Reshaping a nanobody against the protease Prp

The target is the ribosomal processing cysteine protease Prp from Porcincola intestinalis, possibly a single domain of it: MIRIQLYKSGDDFLGFECKGHAGAGDGEYDLICNSVSVLTINTANAIESLTETAFSEEEKPEGGYLKVVLSSPKDHDAQLLMRAMVLGLEQIAGNYPDYIRIQKREVNP

The starting binder is a nanobody of 114 residues: QVQLVETGGGLVQPGGSLRLSCTASGFRFGKSIMTWYRQAPGKQRELVAVIDAGGGSTNYTDSVRGRFTISRDNTKNMVYLQMNSLKPEDTAVYYCNVNFDDSWGQGTQVTVSS

A model of the two together, with the target as the first chain:
């Protein structure tokens, strides 16, 4: 089971934590894991290369864990990239509800 | 591993002030969003204040806005919560947190009573 937690403040996405997207030798599960990995890693790379927003990044050497938290939610372009990632992740979860769960956590005071 | 140590709690009369401190280690403090949460007996833990990595953006839950001030010193890896005009409803264990993580320190007890 791939588990994704999205950190939200109102309409803004502040970050995410993705677990369990390491392949397990199950063909369909491995394809979904790869799709989630590409979406999340490309989003982090795009924020780094295309915006001025810094972020904290945590990953495990064995794979199957990635956490990204934006240092500030203020940048419109970083928010657009985050929303694009979320759109893709929600489409995958809609097609494969037995393999992936997305939870949104409001972190607004 | 992330380590968070909260200090500065105590017993104070209504209208009084306290300054909470959080020391943090085991992560890149200068890139992290830091938060203060509190948990009163029998209640869910609630977010109190948030500060971005640079210290330029802060936000507060409505019940503490104008009374509490979150700040940070990135050279000392410290986060602070200045609490003024304290009320009995501010009584809780206060926790700092990094990047909305599920790991928690011991917290520091704040008690506001006559």

The site combines strands of the target, carrying Tyr7, Leu14, Ser56, Lys67, Val69 and Arg105, with loops around Ser71 and Pro109. The nanobody reaches it with all three of its CDR loops and part of its framework. Residues are numbered sequentially along each chain, without an antibody numbering scheme. All structures and effects here are computational, and each outcome reflects a predicted interface rather than an assay. Every variant is built on the best design so far, called the baseline, and compared with it.

K31F+D102I underperforms the starting design in silico by a wide margin. In the binder's CDR1, Lys31 hydrogen-bonds through its backbone to the target's Ser56 and Ser71, while Asp102 in CDR3 only grazes the target's Arg105. Both charged side chains become hydrophobic, and the variant cannot be placed with confidence, so neither substitution can be singled out.

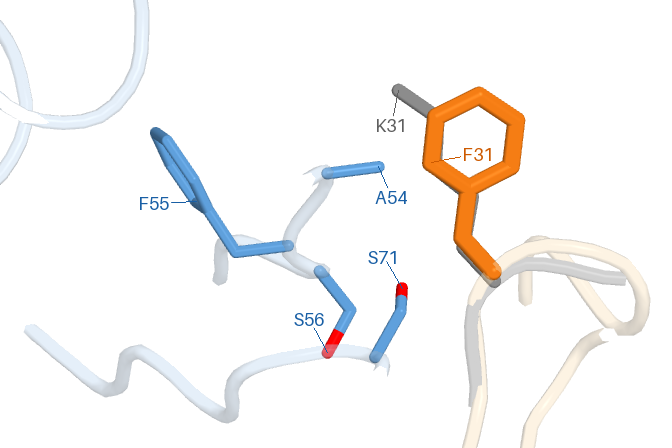
K31F beside the target's Ala54, Phe55, Ser56 and Ser71, with the old side chain gray, the new one orange and target residues blue. The close-ups each come from a single predicted structure, whose polar contacts are dashed; the discussion ignores those that don't recur across predictions.

D101E underperforms. The binder's Asp101, in CDR3, forms a salt bridge with the target's Lys67 but also lies near the like-charged Glu58. Glutamate carries the same charge one carbon farther out, which may suit this mixed neighborhood less well, though no reliable pose emerges to check.

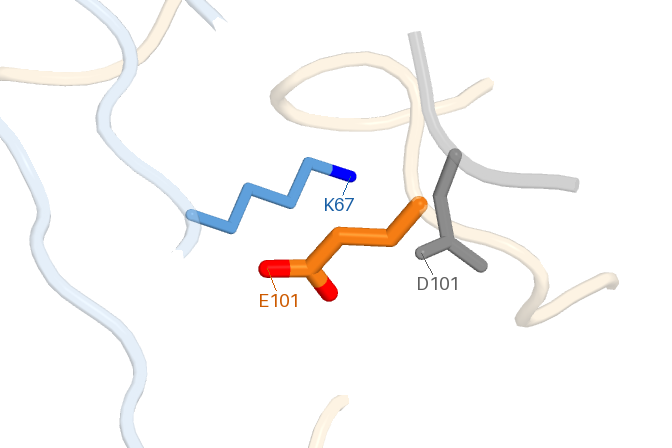
D101E near the target's Lys67.

K31H+V50L also falls below the baseline. The binder's His31 keeps the backbone hydrogen bond to the target's Ser71 and loses the one to Ser56. In CDR2, Val50 only skims the target's Pro109, and leucine brushes Leu14, Val107 and Pro109 without packing firmly. The added bulk appears to buy little.

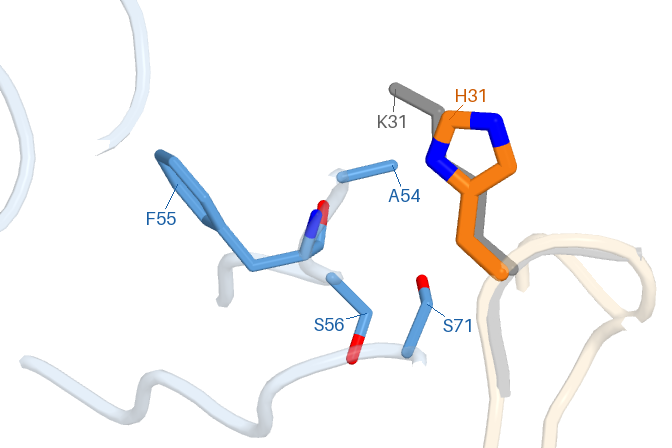
K31H with the target's Ala54, Phe55, Ser56 and Ser71.

I33V+S57E+F100W outperforms the starting design and becomes the baseline. In CDR1, valine preserves isoleucine's packing on the target's Val69 and Ser71. In CDR3, tryptophan covers the same largely hydrophobic patch as phenylalanine, the target's Tyr7, Leu14, Val69 and Val107, and keeps the backbone hydrogen bond to Arg105. In CDR2, Ser57 hardly reaches the target's Lys74, whereas glutamate packs against it and forms a salt bridge.

That charge pair and the broader ring are both plausible contributors, but the substitutions arrive together. The gain comes even though the binder's Lys31 loses its backbone hydrogen bonds and its Leu47 stops packing on the target's Val107.

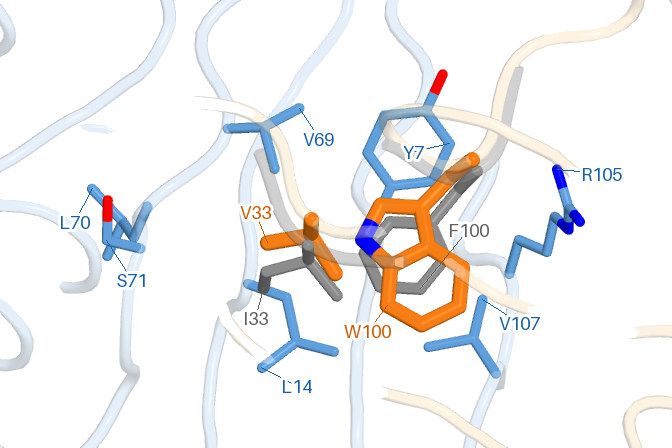
F100W and I33V against the target's Tyr7, Leu14, Val69, Leu70, Ser71, Arg105 and Val107.

With S32V+V33G+D102P, the design underperforms badly and has no dependable pose. The binder's Ser32 and Asp102 have only glancing contacts, with the target's Ser56 and Arg105 respectively, but glycine removes the side chain that packs on Val69 and Ser71. That loss could be responsible, as could a change in loop shape from flexible glycine or rigid proline.

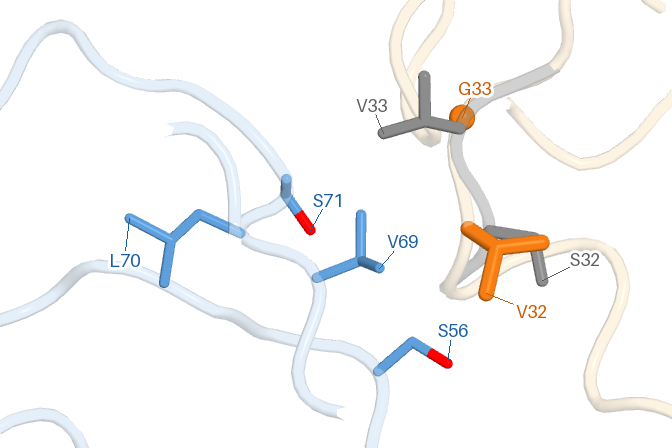
V33G and S32V laid onto the earlier design's pose, near the target's Ser56, Val69, Leu70 and Ser71.

K31N+V33L underperforms the baseline. The binder's Lys31 packs on the target's Ser56, while the shorter asparagine merely brushes it and Phe55. Leucine at 33 holds the target's Val69 but lets go of Ser71, and the binder's Glu57 no longer packs on the target's Lys74. The interface seems to loosen in several places.

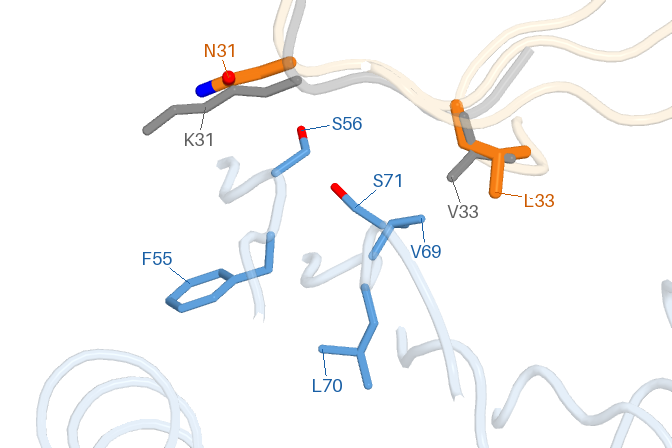
V33L and K31N near the target's Phe55, Ser56, Val69, Leu70 and Ser71.

V50I+A53F outperforms the baseline, and both CDR2 substitutions are carried forward. Val50 has no steady contact by now, and isoleucine reaches the target's Asn108. Ala53 only just touches the target's Ser71, whereas phenylalanine packs across Ala54, Phe55, Ser56, Leu70 and Ser71 and makes a backbone hydrogen bond to Ser71. The ring seems to occupy surface that a methyl group leaves bare, although this pair alone cannot assign the credit. The binder's Asn99 gives up a hydrogen bond to the target's Ser56 along the way.

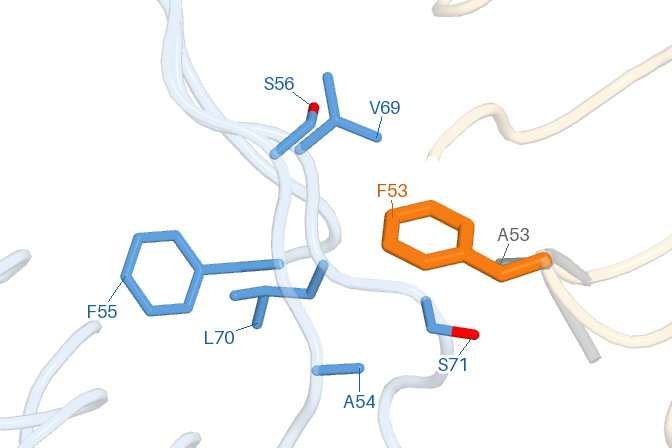
A53F among the target's Ala54, Phe55, Ser56, Val69, Leu70 and Ser71.

N99F underperforms sharply. The binder's Asn99, in CDR3, packs on the target's Val69 and hydrogen-bonds through its backbone to Lys67. With phenylalanine there is no trustworthy pose, perhaps because a large nonpolar ring cannot stand in for a compact amide.

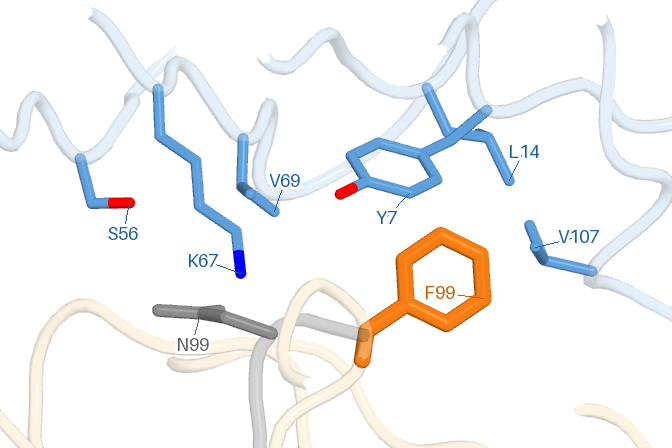
N99F laid onto the earlier design's pose, with the target's Tyr7, Leu14, Ser56, Lys67, Val69 and Val107.

N99A likewise lands far below the baseline, again without a convincing pose. Bulk alone therefore cannot explain this position. Since large and small nonpolar replacements both fare poorly, asparagine's size and polarity probably matter together, possibly by shaping the loop against the target's Lys67 and Val69.

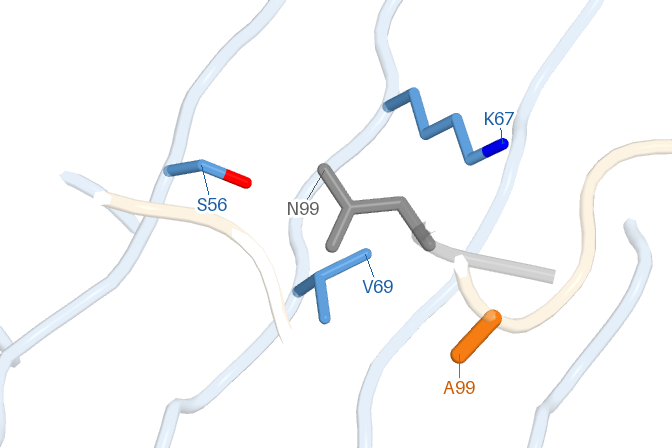
N99A laid onto the earlier design's pose, beside the target's Ser56, Lys67 and Val69.

E57D+N99F underperforms heavily and leaves the placement uncertain. The binder's Glu57 hydrogen-bonds to the target's Ser72 as well as packing and pairing with Lys74, and aspartate has less reach. But N99F alone already causes a large drop, so this variant says little about aspartate.

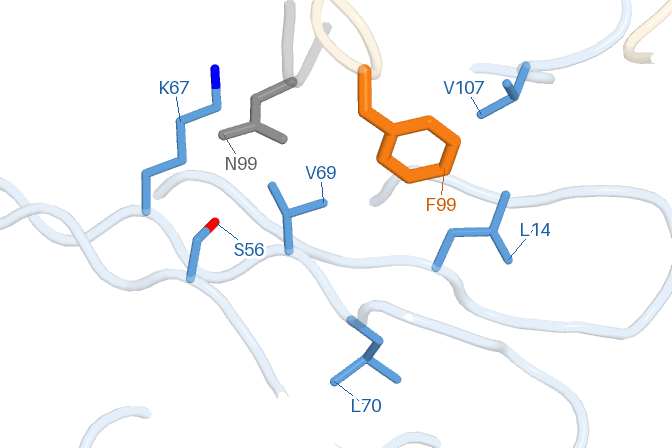
N99F with the target's Leu14, Ser56, Lys67, Val69, Leu70 and Val107.

For F53L, the result is far below the baseline. Of the surface covered by the binder's phenylalanine, leucine packs only on the target's Phe55, and the backbone hydrogen bond to Ser71 disappears. The binder's Glu57 and Thr61 also stop packing on the target's Lys74 and Pro109, while its Lys31 and Asn99 regain hydrogen bonds to the target's Ser56. Being hydrophobic is apparently not enough here, as a branched side chain makes a poor copy of a flat ring.

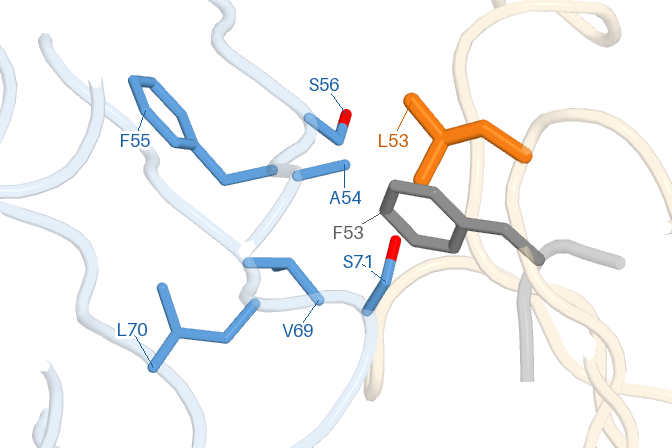
F53L among the target's Ala54, Phe55, Ser56, Val69, Leu70 and Ser71.

V33S underperforms by a large margin, with no reliable pose. The binder's Val33 rests on the target's Val69, and serine offers that nonpolar neighbor a hydroxyl and less surface. This single substitution suggests that the small hydrophobic contact matters a great deal.

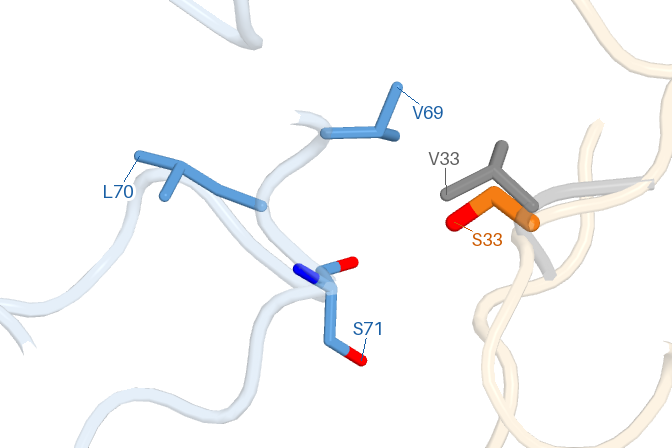
V33S laid onto the earlier design's pose, near the target's Val69, Leu70 and Ser71.

I50S+E57L+D101E falls well short of the baseline and cannot be placed confidently. Serine shrinks the side chain that packs on the target's Asn108, and leucine can neither hydrogen-bond to Ser72 with its side chain nor pair with Lys74. Glutamate at 101, opposite the target's Lys67, has already underperformed alone. Any of these could contribute.

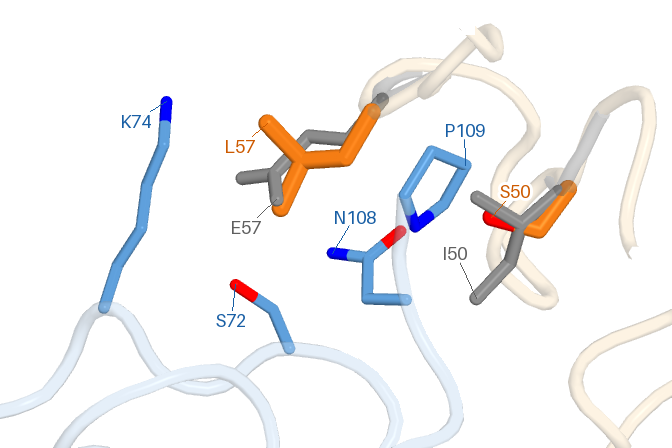
E57L and I50S laid onto the earlier design's pose, with the target's Ser72, Lys74, Asn108 and Pro109.

V33L+I50T+W100Y underperforms. The binder's Leu33 still packs on the target's Val69, and Tyr100 keeps tryptophan's contacts while also packing on Leu14, but Thr50 only grazes Asn108. The binder's Phe53 loses its packing on the target's Leu70 and its hydrogen bond to Ser71. Hydrogen bonds gained from the binder's Lys31 to the target's Phe55 backbone, and from Asn99 to the target's Ser56, do not appear to compensate.

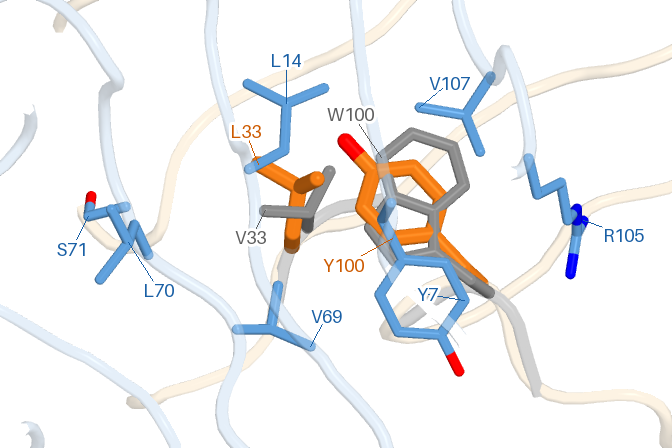
W100Y and V33L against the target's Tyr7, Leu14, Val69, Leu70, Ser71, Arg105 and Val107.

D101S outperforms the baseline and takes its place. The salt bridge to the target's Lys67 is gone, and serine only lightly touches Lys67 and Arg105, so the contacts do not explain the gain. With glutamate worse and serine better, one reading is that an acid here costs more than its salt bridge returns, perhaps through shedding water or through the target's Glu58, which lies nearby in the starting design.

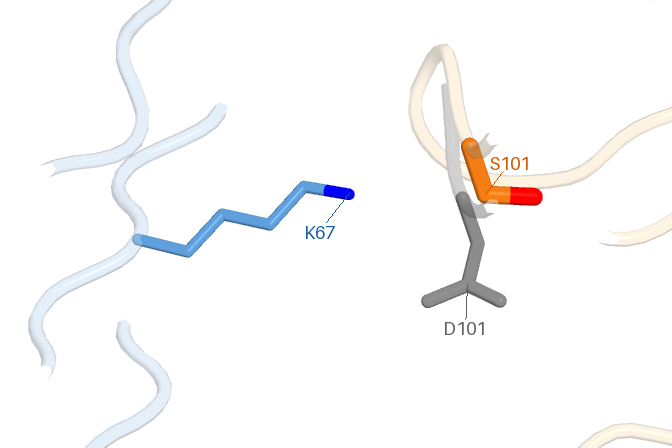
D101S near the target's Lys67.

D52R+D102T underperforms severely. In CDR2, Asp52 by now only skims the target's Ser71, and arginine brushes Leu14, Ser71, Ser72, Pro73 and Asn108 without settling. Threonine at 102 loses aspartate's faint contact with the target's Arg105. The binder's Leu47 gains packing on the target's Asn108, but its Val33 slips off Ser71, and its Phe53 and Glu57 lose their hydrogen bonds to Ser71 and Ser72. The long arginine may be disturbing that target loop, though it is not tested alone.

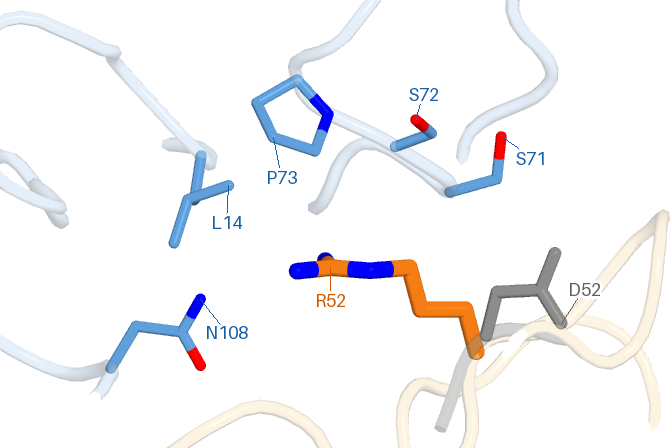
D52R beside the target's Leu14, Ser71, Ser72, Pro73 and Asn108.

F53Y drops far below the baseline and yields no credible pose. Tyrosine adds just a hydroxyl to the binder's ring, which lies against the target's Ala54 to Ser56, Leu70 and Ser71. The site may lack the room or a hydrogen-bonding partner for it.

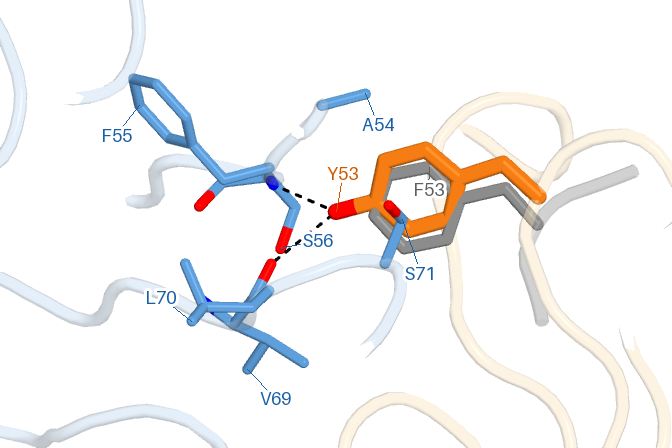
F53Y among the target's Ala54, Phe55, Ser56, Val69, Leu70 and Ser71.

E57R underperforms. In this baseline the binder's Glu57 hydrogen-bonds to the target's Ser72 and packs on Lys74, while arginine keeps only a faint contact with Ser72. A positive charge next to lysine is the likely difficulty.

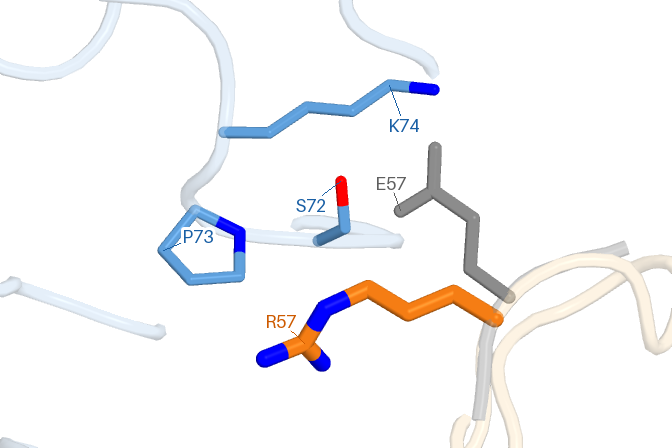
E57R near the target's Ser72, Pro73 and Lys74.

F53M underperforms too, though less than the leucine and tyrosine variants do. Methionine retains the packing on the target's Ala54, Phe55, Ser56 and Ser71 and the backbone hydrogen bond, but misses Leu70. In the binder's framework, Tyr37 loses its hydrogen bond to the target's Arg105, while Leu47 gains packing on Asn108. A flexible nonpolar chain seems able to imitate much of the ring, but not all of it.

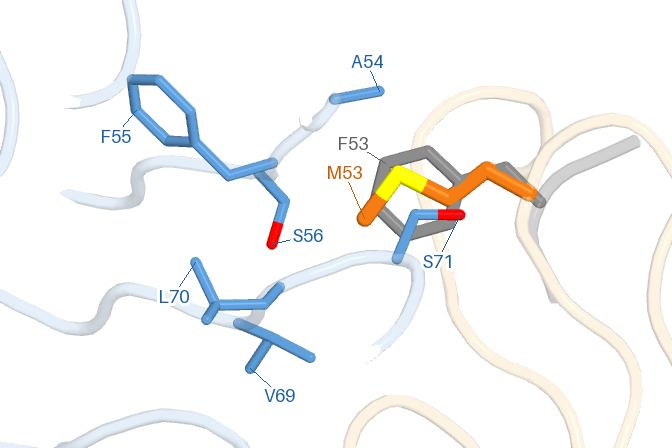
F53M among the target's Ala54, Phe55, Ser56, Val69, Leu70 and Ser71.

The best design overall carries I33V+V50I+A53F+S57E+F100W+D101S: QVQLVETGGGLVQPGGSLRLSCTASGFRFGKSVMTWYRQAPGKQRELVAIIDFGGGETNYTDSVRGRFTISRDNTKNMVYLQMNSLKPEDTAVYYCNVNWSDSWGQGTQVTVSS

It far outperforms the starting design in silico, although its predicted interface is only moderately confident.

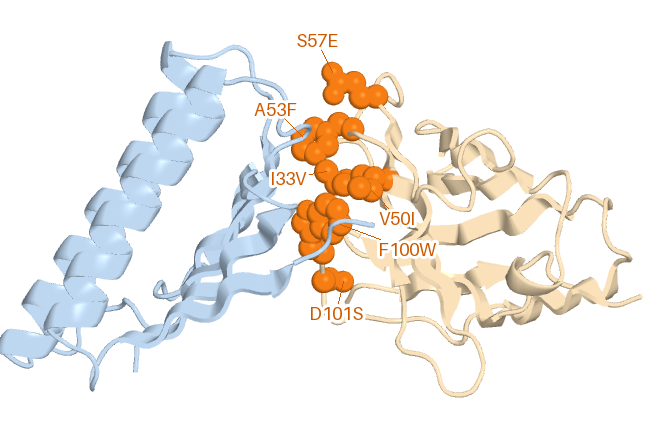
The whole final complex, with the target pale blue, the binder pale orange and side chains that differ from the start as orange spheres.

Against this target, the predictions favor a hydrophobic center with polar support. Phenylalanine is preferred at binder position 53, lying across the target's Ala54 to Ser56, Leu70 and Ser71. Position 100 holds an aromatic ring over the target's Tyr7, Leu14, Val69 and Val107, with tryptophan in the best design, though never tested alone. The target's Val69 is also met by a compact hydrophobic side chain at 33 and asparagine at 99. At the edges, the predictions favor glutamate at 57, facing the target's Ser72 and Lys74, and a small neutral serine at 101. The binder's Leu47, Ile50 and Thr61 pack around the target's Pro109, and its Tyr37 hydrogen-bonds to the target's Arg105.

The predictions argue against leucine, tyrosine or, less strongly, methionine at 53, against serine at 33, against nonpolar replacements at 99, against arginine at 57 and against an acid at 101. Substitutions at 31, 32, 52 and 102 appear only in combinations that underperform, so they warrant caution even though their individual effects are unknown.